# Variants of a minibinder against a Chryseobacterium DUF3997 protein

The target is a DUF3997 domain-containing protein from Chryseobacterium.

Target sequence: MPTTKKLYLKILFSILLLSAFFSCDKKETVPVTGNRTSNEITFISMSHIGGTLGEYTIVKVTKDSVFAEKGATANKTHKEWASSINIDTWKRLISPINVNDLDDIKSSPSQQPVDGIDETFQIRTPAKSHIYVNSFADTVHYRQLQQFKEQLVLILPKEYQ

Starting binder sequence: QSFYGRYTDEELEKIAERASSAGSVVDLLSEALDEAGAPDDEREKRRLYARAITYYVMKDALDLQ

Predicted structure:
Amino acid sequence: MPTTKKLYLKILFSILLLSAFFSCDKKETVPVTGNRTSNEITFISMSHIGGTLGEYTIVKVTKDSVFAEKGATANKTHKEWASSINIDTWKRLISPINVNDLDDIKSSPSQQPVDGIDETFQIRTPAKSHIYVNSFADTVHYRQLQQFKEQLVLILPKEYQ
Amino acid sequence: QSFYGRYTDEELEKIAERASSAGSVVDLLSEALDEAGAPDDEREKRRLYARAITYYVMKDALDLQ
């Protein structure tokens, strides 16, 4: 029974949270001059996870790489693939997404408890990591994510689409 | 909140770390969940696997920073 390790993990998590807030120290009250570099996208992941077969497809993209994994727990299948991408491809992939909307994109509840598949996005900027679950219900903002998916399909092997 | 109340965040993190090894993430997740007392019902087990894989994706994204 890892009771001592549970306490250690909670303490470590608390220290990480405190580290995130130490920049709120009063000694560092100088406003950051513009935040344009802190708003740029540095990482996107997209996943589809759930269903009655325990399916998963996970795609991660950076400015120079793409990684995908796909499988189903019911069939004990798993495969993965990776490739490099150039900067022009990265710029095309992220071009549909307006960084000023990242705080406004809405999630909806997980469908995994009823054997649904969740679509999860993580979009990271230097300022924060944005996590979205089932945002297809946000009809105001979802087109950006849909257009990203359409661009991503063009670089993925067919079996990872 | 831990899914089904059977798994702490630490336990799910350990499962996710083992799942990144070569071979089969499915087998590693199955073994770890069976060790922790996963339900015998296959549908319920697959829902737990989906939740564990979701934690894997979230933790893995933190490691890319």

Every structure and effect on binding here is computed, so each is a plausible estimate and none is a measurement.

Variant 1. The starting binder takes valine in place of Ala16, arginine in place of Lys59 and proline in place of Ala61. Of the old residues, only Ala61 reaches the target, grazing its Gln122. As long as these mutations are included, the binder is predicted to outbind the start, and it becomes the current lead. The pose shifts and Pro61 brushes target Arg124, but these sparse contacts do not explain the gain.

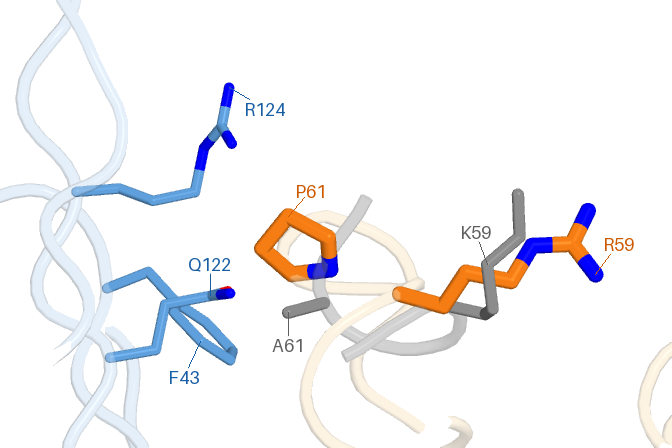
Proline in place of Ala61 and arginine in place of Lys59, with old side chains gray, new ones orange, and target Phe43, Gln122 and Arg124 blue. Here and below, any dashes link polar atoms that lie close in one sampled model; some don't hold up in repeat predictions, and the text doesn't count them.

Variant 2. Leucine goes in place of Val57, which sits in the binder's fourth helix against target Ile58. The predicted verdict is reduced binding, so the current lead stands. No reliable pose emerges, and one possible reason is that the longer side chain crowds the target's strands.

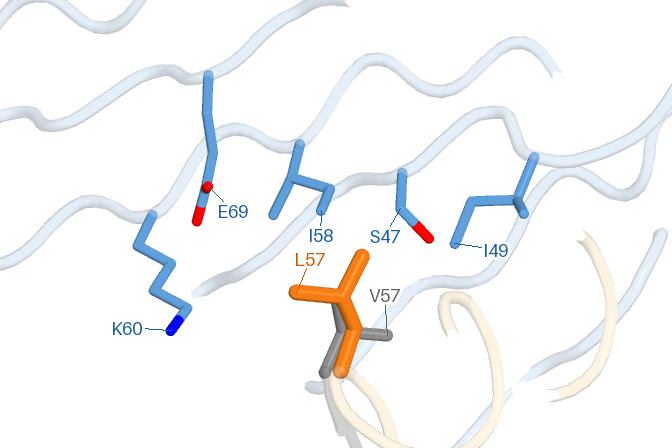
Leucine in place of Val57, overlaid on the earlier pose, with target Ser47, Ile49 and Ile58.

Variant 3. The binder takes tyrosine in place of Ile53 and tryptophan in place of Asp60. Ile53, in helix 4, rests on target Ile49 and Tyr56, while Asp60, in the tail, has no lasting contact. Per the model, binding moves sharply upward, making this the current lead. Tyr53 keeps both partners and hydrogen-bonds to target Thr73, and Trp60 lies against target Phe43 and Lys60. In the shifted pose, binder Ala22 meets target Tyr56 and Glu69. Either new ring could be responsible.

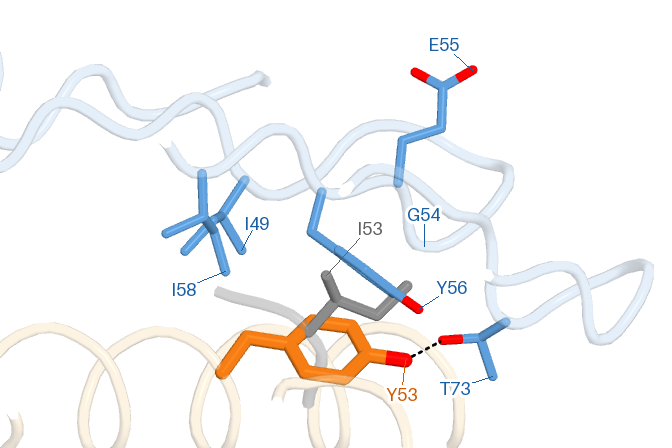
Tyrosine in place of Ile53, with target Ile49, Tyr56 and Thr73.

Variant 4. Glutamate goes in place of Lys14, isoleucine in place of Tyr53 and aspartate in place of Trp60. Lys14 has no steady partner, Tyr53 touches target Ile49, Tyr56 and Thr73, and Trp60 touches target Phe43 and Lys60. With these in place, modelled binding is much weaker than for the current lead. Asp60 makes a backbone hydrogen bond to target Arg124, but binder Ala22 loses its hold and binder Tyr56 leaves target Ile58. Losing one or both rings is the likely cause.

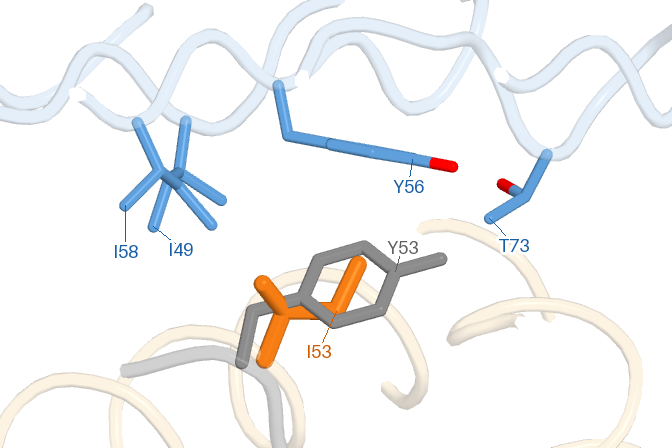
Isoleucine in place of Tyr53, with the old binder overlaid on the new pose beside target Ile49, Tyr56 and Thr73.

Variant 5. The only mutation is isoleucine in place of Tyr53, whose ring contacts target Ile49 and Tyr56 and bonds to Thr73. Swapping it in is expected to leave a far weaker binder than the current lead. Ile53 keeps the two packing partners but lacks the hydrogen bond, and binder Ala22 and Tyr56 lose contacts as the pose shifts. This isolates position 53 and suggests that its ring helps seat other parts of the binder.

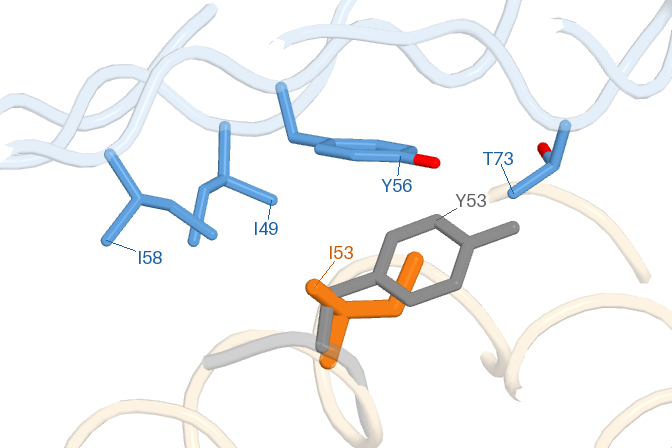
Isoleucine in place of Tyr53 near target Ile49, Tyr56 and Ile58, with the old binder superimposed on the new pose.

Variant 6. Helix 4 takes lysine in place of Arg43 and alanine in place of Arg46. Arg43 forms a salt bridge with target Asp115, while Arg46 bonds to the backbone of target Thr52 and leans on Leu53 and Ala74. As long as both are included, the binder is predicted to fall far short of the current lead. It cannot be placed with confidence. Lysine preserves a charge whereas alanine removes most of a side chain, so position 46 is the stronger suspect.

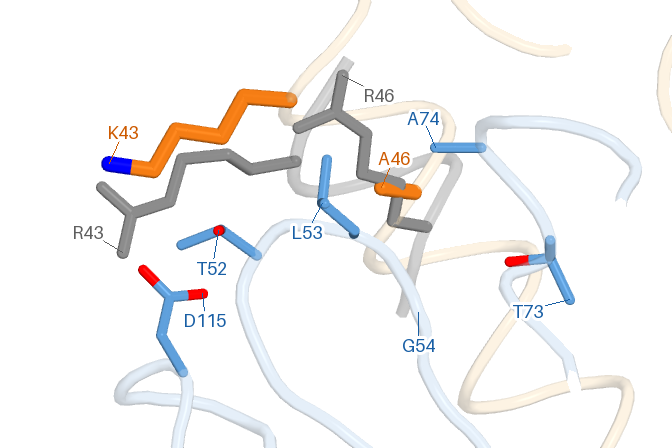
Alanine in place of Arg46 and lysine in place of Arg43, with target Thr52, Leu53, Ala74 and Asp115.

Variant 7. The binder takes methionine in place of Ala22, valine in place of its Tyr56 and tyrosine in place of Leu64. Ala22, in helix 3, nestles against target Tyr56 and Glu69. Binder Tyr56 contacts target Ile58, Lys60 and Glu69, and Leu64 has no steady partner. The computed verdict is greatly reduced binding relative to the current lead. There is no dependable pose, but crowding at 22 and lost hydrogen bonds at 56 are both plausible.

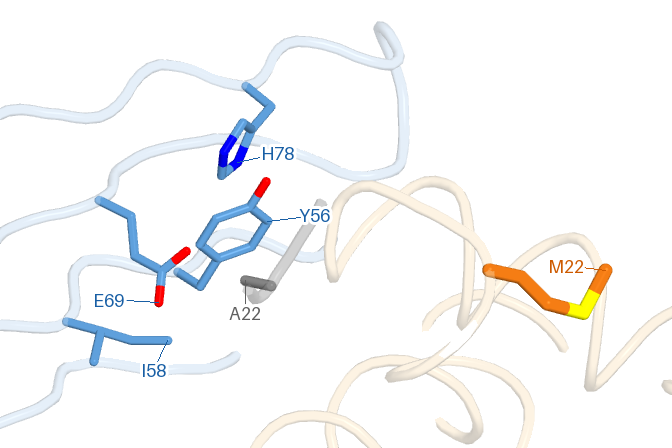
Methionine in place of Ala22, overlaid on the earlier pose, with target Tyr56, Glu69 and His78.

Variant 8. Histidine goes in place of Ser21, leucine in place of Gly23 and valine in place of Leu62. Ser21 and Gly23 skim the target around its Glu69 and His78, and Leu62 makes no lasting contact. Per the model, binding moves steeply downward from the current lead. The placement is uncertain, perhaps because the start of helix 3 lies too close to the target for larger side chains.

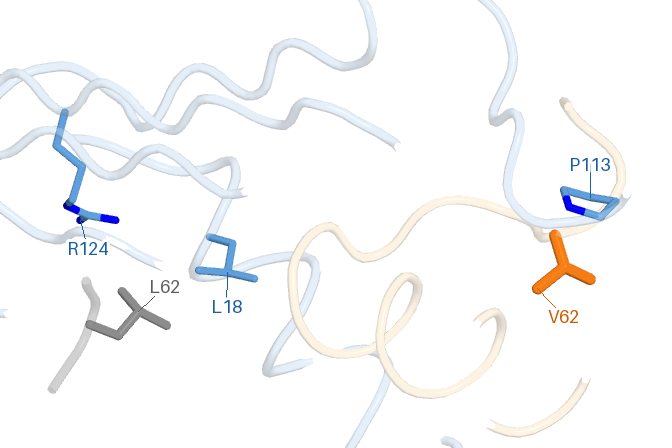
Valine in place of Leu62, overlaid on the earlier pose, with target Leu18, Pro113 and Arg124.

Variant 9. The mutations are tyrosine in place of Glu17, asparagine in place of Arg47 and glutamine in place of Leu62. Only Arg47 holds the target, bonding to its Pro113 backbone and pairing with its Asp115. With these in place, predicted binding is weaker than for the current lead. Asn47 merely grazes target Gln112 and Pro113, and binder Arg46 trades target Leu53 and Ala74 for Asp115. A short, neutral side chain probably serves this acidic site less well.

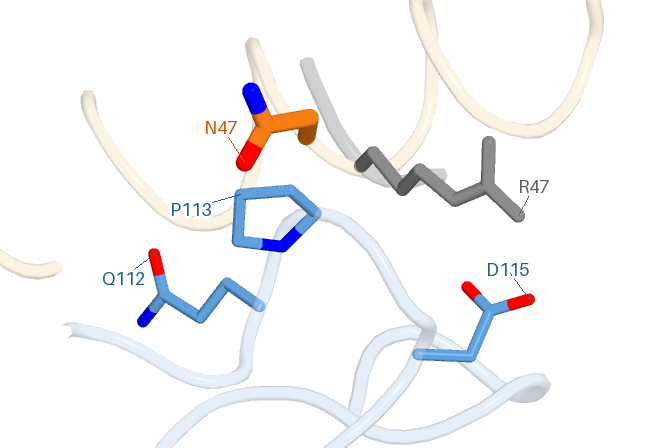
Asparagine in place of Arg47, with target Gln112, Pro113 and Asp115.

Variant 10. The binder takes asparagine in place of Gly23, histidine in place of its Tyr56 and glutamine in place of Trp60. Gly23 skims the surface, binder Tyr56 engages target Ile58, Lys60 and Glu69, and Trp60 covers target Phe43 and Lys60. Swapping these in is expected to leave a much weaker binder than the current lead. Asn23 reaches target His78 and Gln60 reaches target Arg124, but His56 makes only faint contact and Tyr53 loses its hydrogen bond. Lost aromatic packing may outweigh the additions.

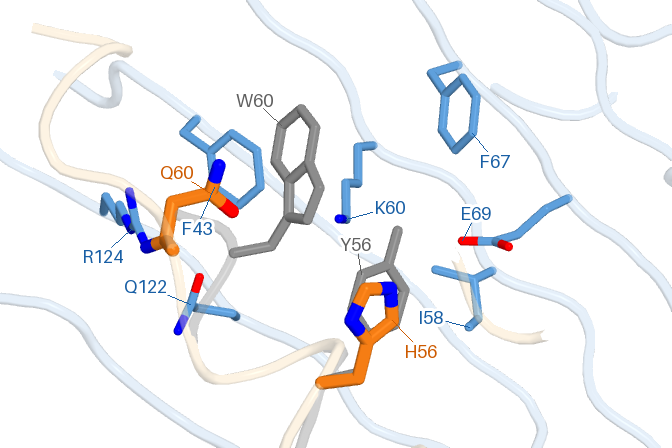
Glutamine in place of Trp60 and histidine in place of binder Tyr56, with target Phe43, Ile58, Lys60, Glu69 and Arg124.

Variant 11. Aspartate goes in place of Pro61, a tail residue resting on target Gln122 and Arg124. As long as it is included, the binder is predicted to outbind the current lead, which it replaces. Asp61 only brushes target Arg124, but in the shifted pose binder Val57, Arg59 and Leu62 gain target Thr120, Gln122 and Phe43, respectively. Some contacts lapse, including that of Trp60 with target Phe43. Removing proline's rigidity may let the tail settle better.

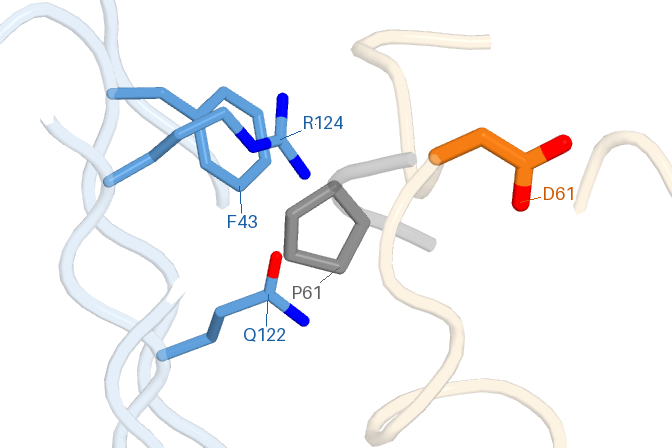
Aspartate in place of Pro61, with target Phe43, Gln122 and Arg124.

Variant 12. Lysine goes in place of Ser21, histidine in place of Ala22 and serine in place of Arg59. Ser21 grazes target Glu69, Ala22 fits against target Tyr56 and Glu69, and Arg59 makes a backbone hydrogen bond to target Gln122. The predicted verdict is much poorer binding than for the current lead. No trustworthy pose results. As in variant 7, bulk at 22 is a reasonable suspect, although it is not isolated.

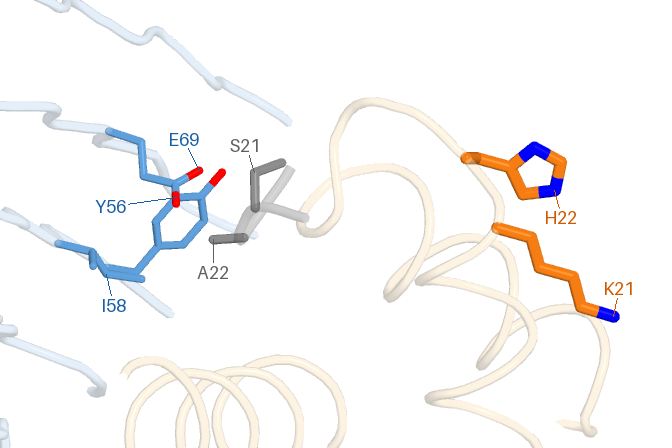
Histidine in place of Ala22 and lysine in place of Ser21, overlaid on the earlier pose, with target Tyr56, Ile58 and Glu69.

Variant 13. Isoleucine goes in place of Tyr53 again, now with Asp61 present. The tyrosine still contacts target Ile49, Tyr56 and Thr73. Per the model, binding moves far below that of the current lead. Ile53 retains the first two partners and the shifted binder gains some packing elsewhere, yet its Ala22 again parts from target Tyr56 and Glu69. The altered tail apparently cannot make up for the ring.

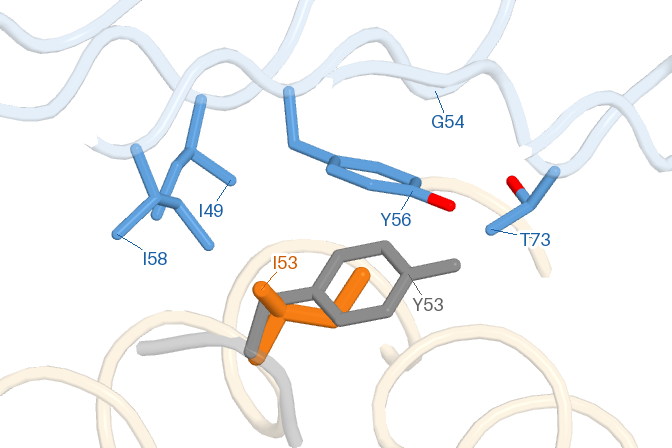
Isoleucine in place of Tyr53, with target Ile49, Gly54, Tyr56 and Thr73.

Variant 14. Helix 4 takes asparagine in place of Arg43, histidine in place of Tyr53 and phenylalanine in place of Tyr55. Arg43 pairs with target Asp115, Tyr53 touches target Ile49, Tyr56 and Thr73, and Tyr55 has no steady partner. With these in place, modelled binding is stronger, and this becomes the current lead. His53 keeps the packing without the Thr73 bond, suggesting that a flat ring matters more than the hydroxyl. Asn43 and Phe55 make no lasting contact, while binder Arg46 picks up target Asp115. No single mutation can take the credit.

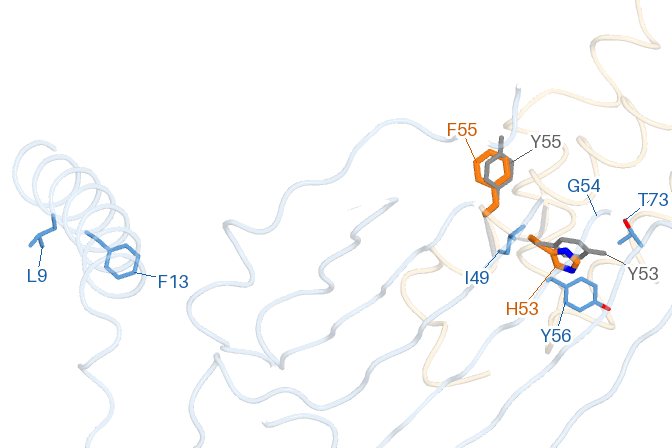
Histidine in place of Tyr53 and phenylalanine in place of Tyr55, with target Ile49, Tyr56 and Thr73.

Variant 15. Leucine goes in place of His53, alanine in place of Val57 and aspartate in place of Trp60. His53 lies on target Ile49 and Tyr56, Val57 sits among target Ser47, Ile49, Ile58 and Thr120, and Trp60 makes a backbone bond to target Arg124. Swapping these in is predicted to leave a far weaker binder than the current lead. Leu53 keeps its partners and Asp60 forms a salt bridge with target Arg124, but Ala57 packs only against target Ile58, and binder Ala22 and Gly23 lose their grip. The missing ring and the smaller residue at 57 may both contribute.

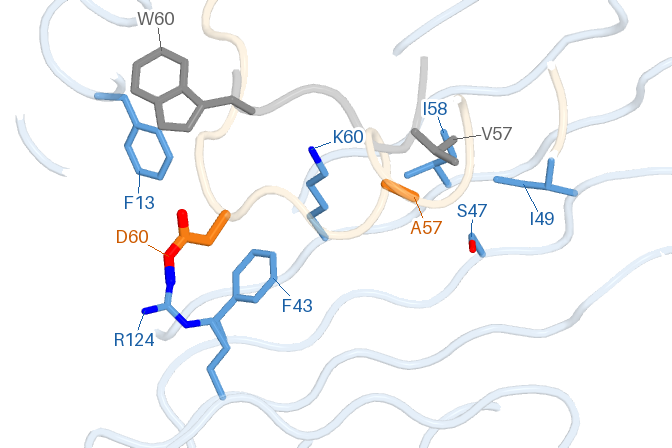
Alanine in place of Val57 and aspartate in place of Trp60, with target Phe43, Ile49, Ile58 and Arg124.

Variant 16. The binder takes aspartate in place of Ala22, valine in place of Leu62 and glycine in place of Asp63. Ala22 contacts target Tyr56 and Glu69, Leu62 rests on target Phe43 and Lys60, and Asp63 touches target Phe43 and pairs with Arg124. As long as these are included, the binder is expected to trail the current lead by a wide margin. It adopts a different pose, with Asp22 and Gly63 disengaged and Val62 scarcely touching. Repulsion between Asp22 and target Glu69 could contribute, as could the lost tail contacts.

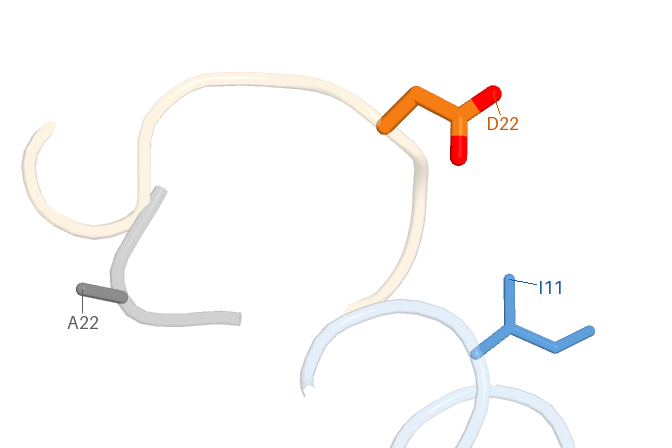
Aspartate in place of Ala22, with the old binder overlaid on the new pose and target Ile11 drawn.

Variant 17. Leucine goes in place of His53, phenylalanine in place of Met58 and glutamate in place of Leu62. On the target, His53 touches Ile49 and Tyr56, Met58 touches Ile131, and Leu62 touches Phe43 and Lys60. The computed verdict is greatly reduced binding compared with the current lead. Leu53 keeps its partners and Phe58 adds target Thr120, but Glu62 only grazes target Arg124. Binder Ala22 and Gly23 lose contacts again, which is consistent with a need for a ring at 53.

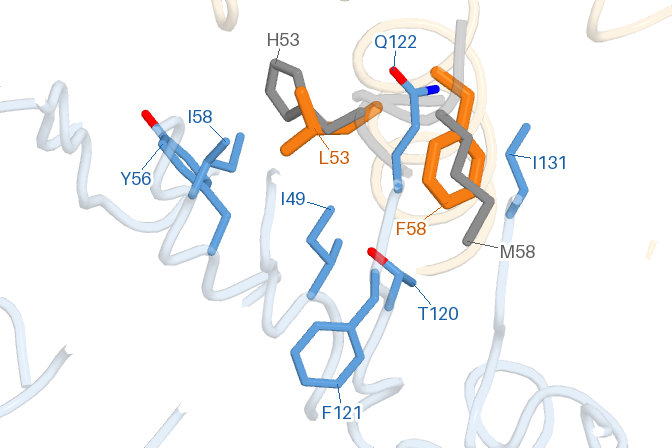
Phenylalanine in place of Met58 and leucine in place of His53, with the old binder overlaid on the new pose beside target Ile49, Tyr56, Thr120 and Ile131.

Variant 18. Alanine goes in place of Glu10, isoleucine in place of His53 and leucine in place of Phe55. Only His53 steadily contacts the target, at its Ile49 and Tyr56. Per the model, binding drops far below that of the current lead. Ile53 touches the same pair, but the pose shifts and binder Ala22 and Gly23 lose their bonds to target Glu69. Given variants 5 and 13, position 53 is the likeliest cause.

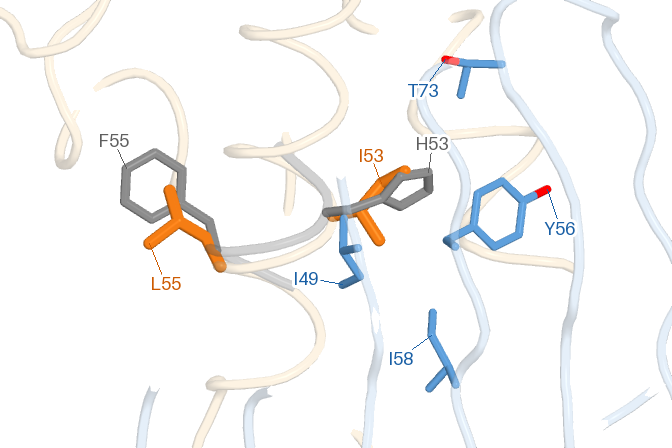
Isoleucine in place of His53 and leucine in place of Phe55, with target Ile49, Tyr56, Ile58 and Thr73.

The best design overall is variant 14, which has a confidently modelled interface and is predicted to bind far better than the start. It carries Val16, Asn43, His53, Phe55, Arg59, Trp60 and Asp61.

Its sequence: QSFYGRYTDEELEKIVERASSAGSVVDLLSEALDEAGAPDDENEKRRLYARAHTFYVMRWDLDLQ

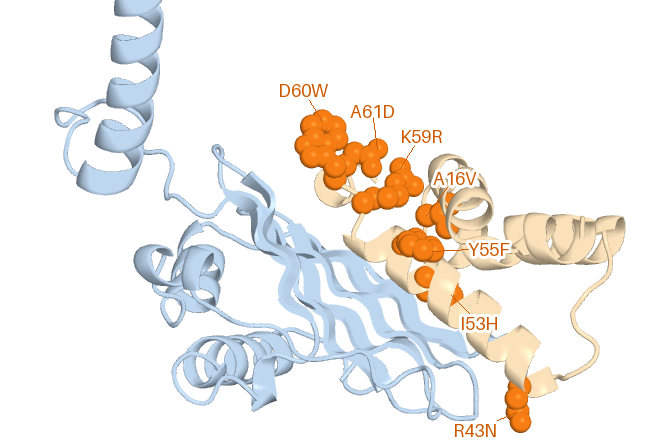
The whole final complex, with the target pale blue, the binder pale orange and side chains that differ from the start as orange spheres.

Against this target, the predictions most clearly favor an aromatic ring, tyrosine or histidine, at binder position 53 over target Ile49 and Tyr56. Isoleucine and leucine touch the same residues, but each time they replace the ring, helix 3 loses contacts. At binder position 57, valine is favored over leucine for the patch around target Ile58.

The other preferences rest on combined mutations or less direct evidence. The predictions favor small residues at binder positions 21 to 23, where the backbone approaches target Glu69, and tyrosine at 56 against target Ile58. They favor arginines at 46 and 47 for the target loops bearing Thr52 and Asp115, while Arg43 appears dispensable. In the tail, they favor aspartate over proline at 61, together with Trp60, Leu62 and Asp63 near target Phe43, Lys60 and Arg124. The changes to avoid are a branched aliphatic residue at 53, a larger or smaller one at 57, bulk or charge around 22, and the loss of Arg46 or Arg47.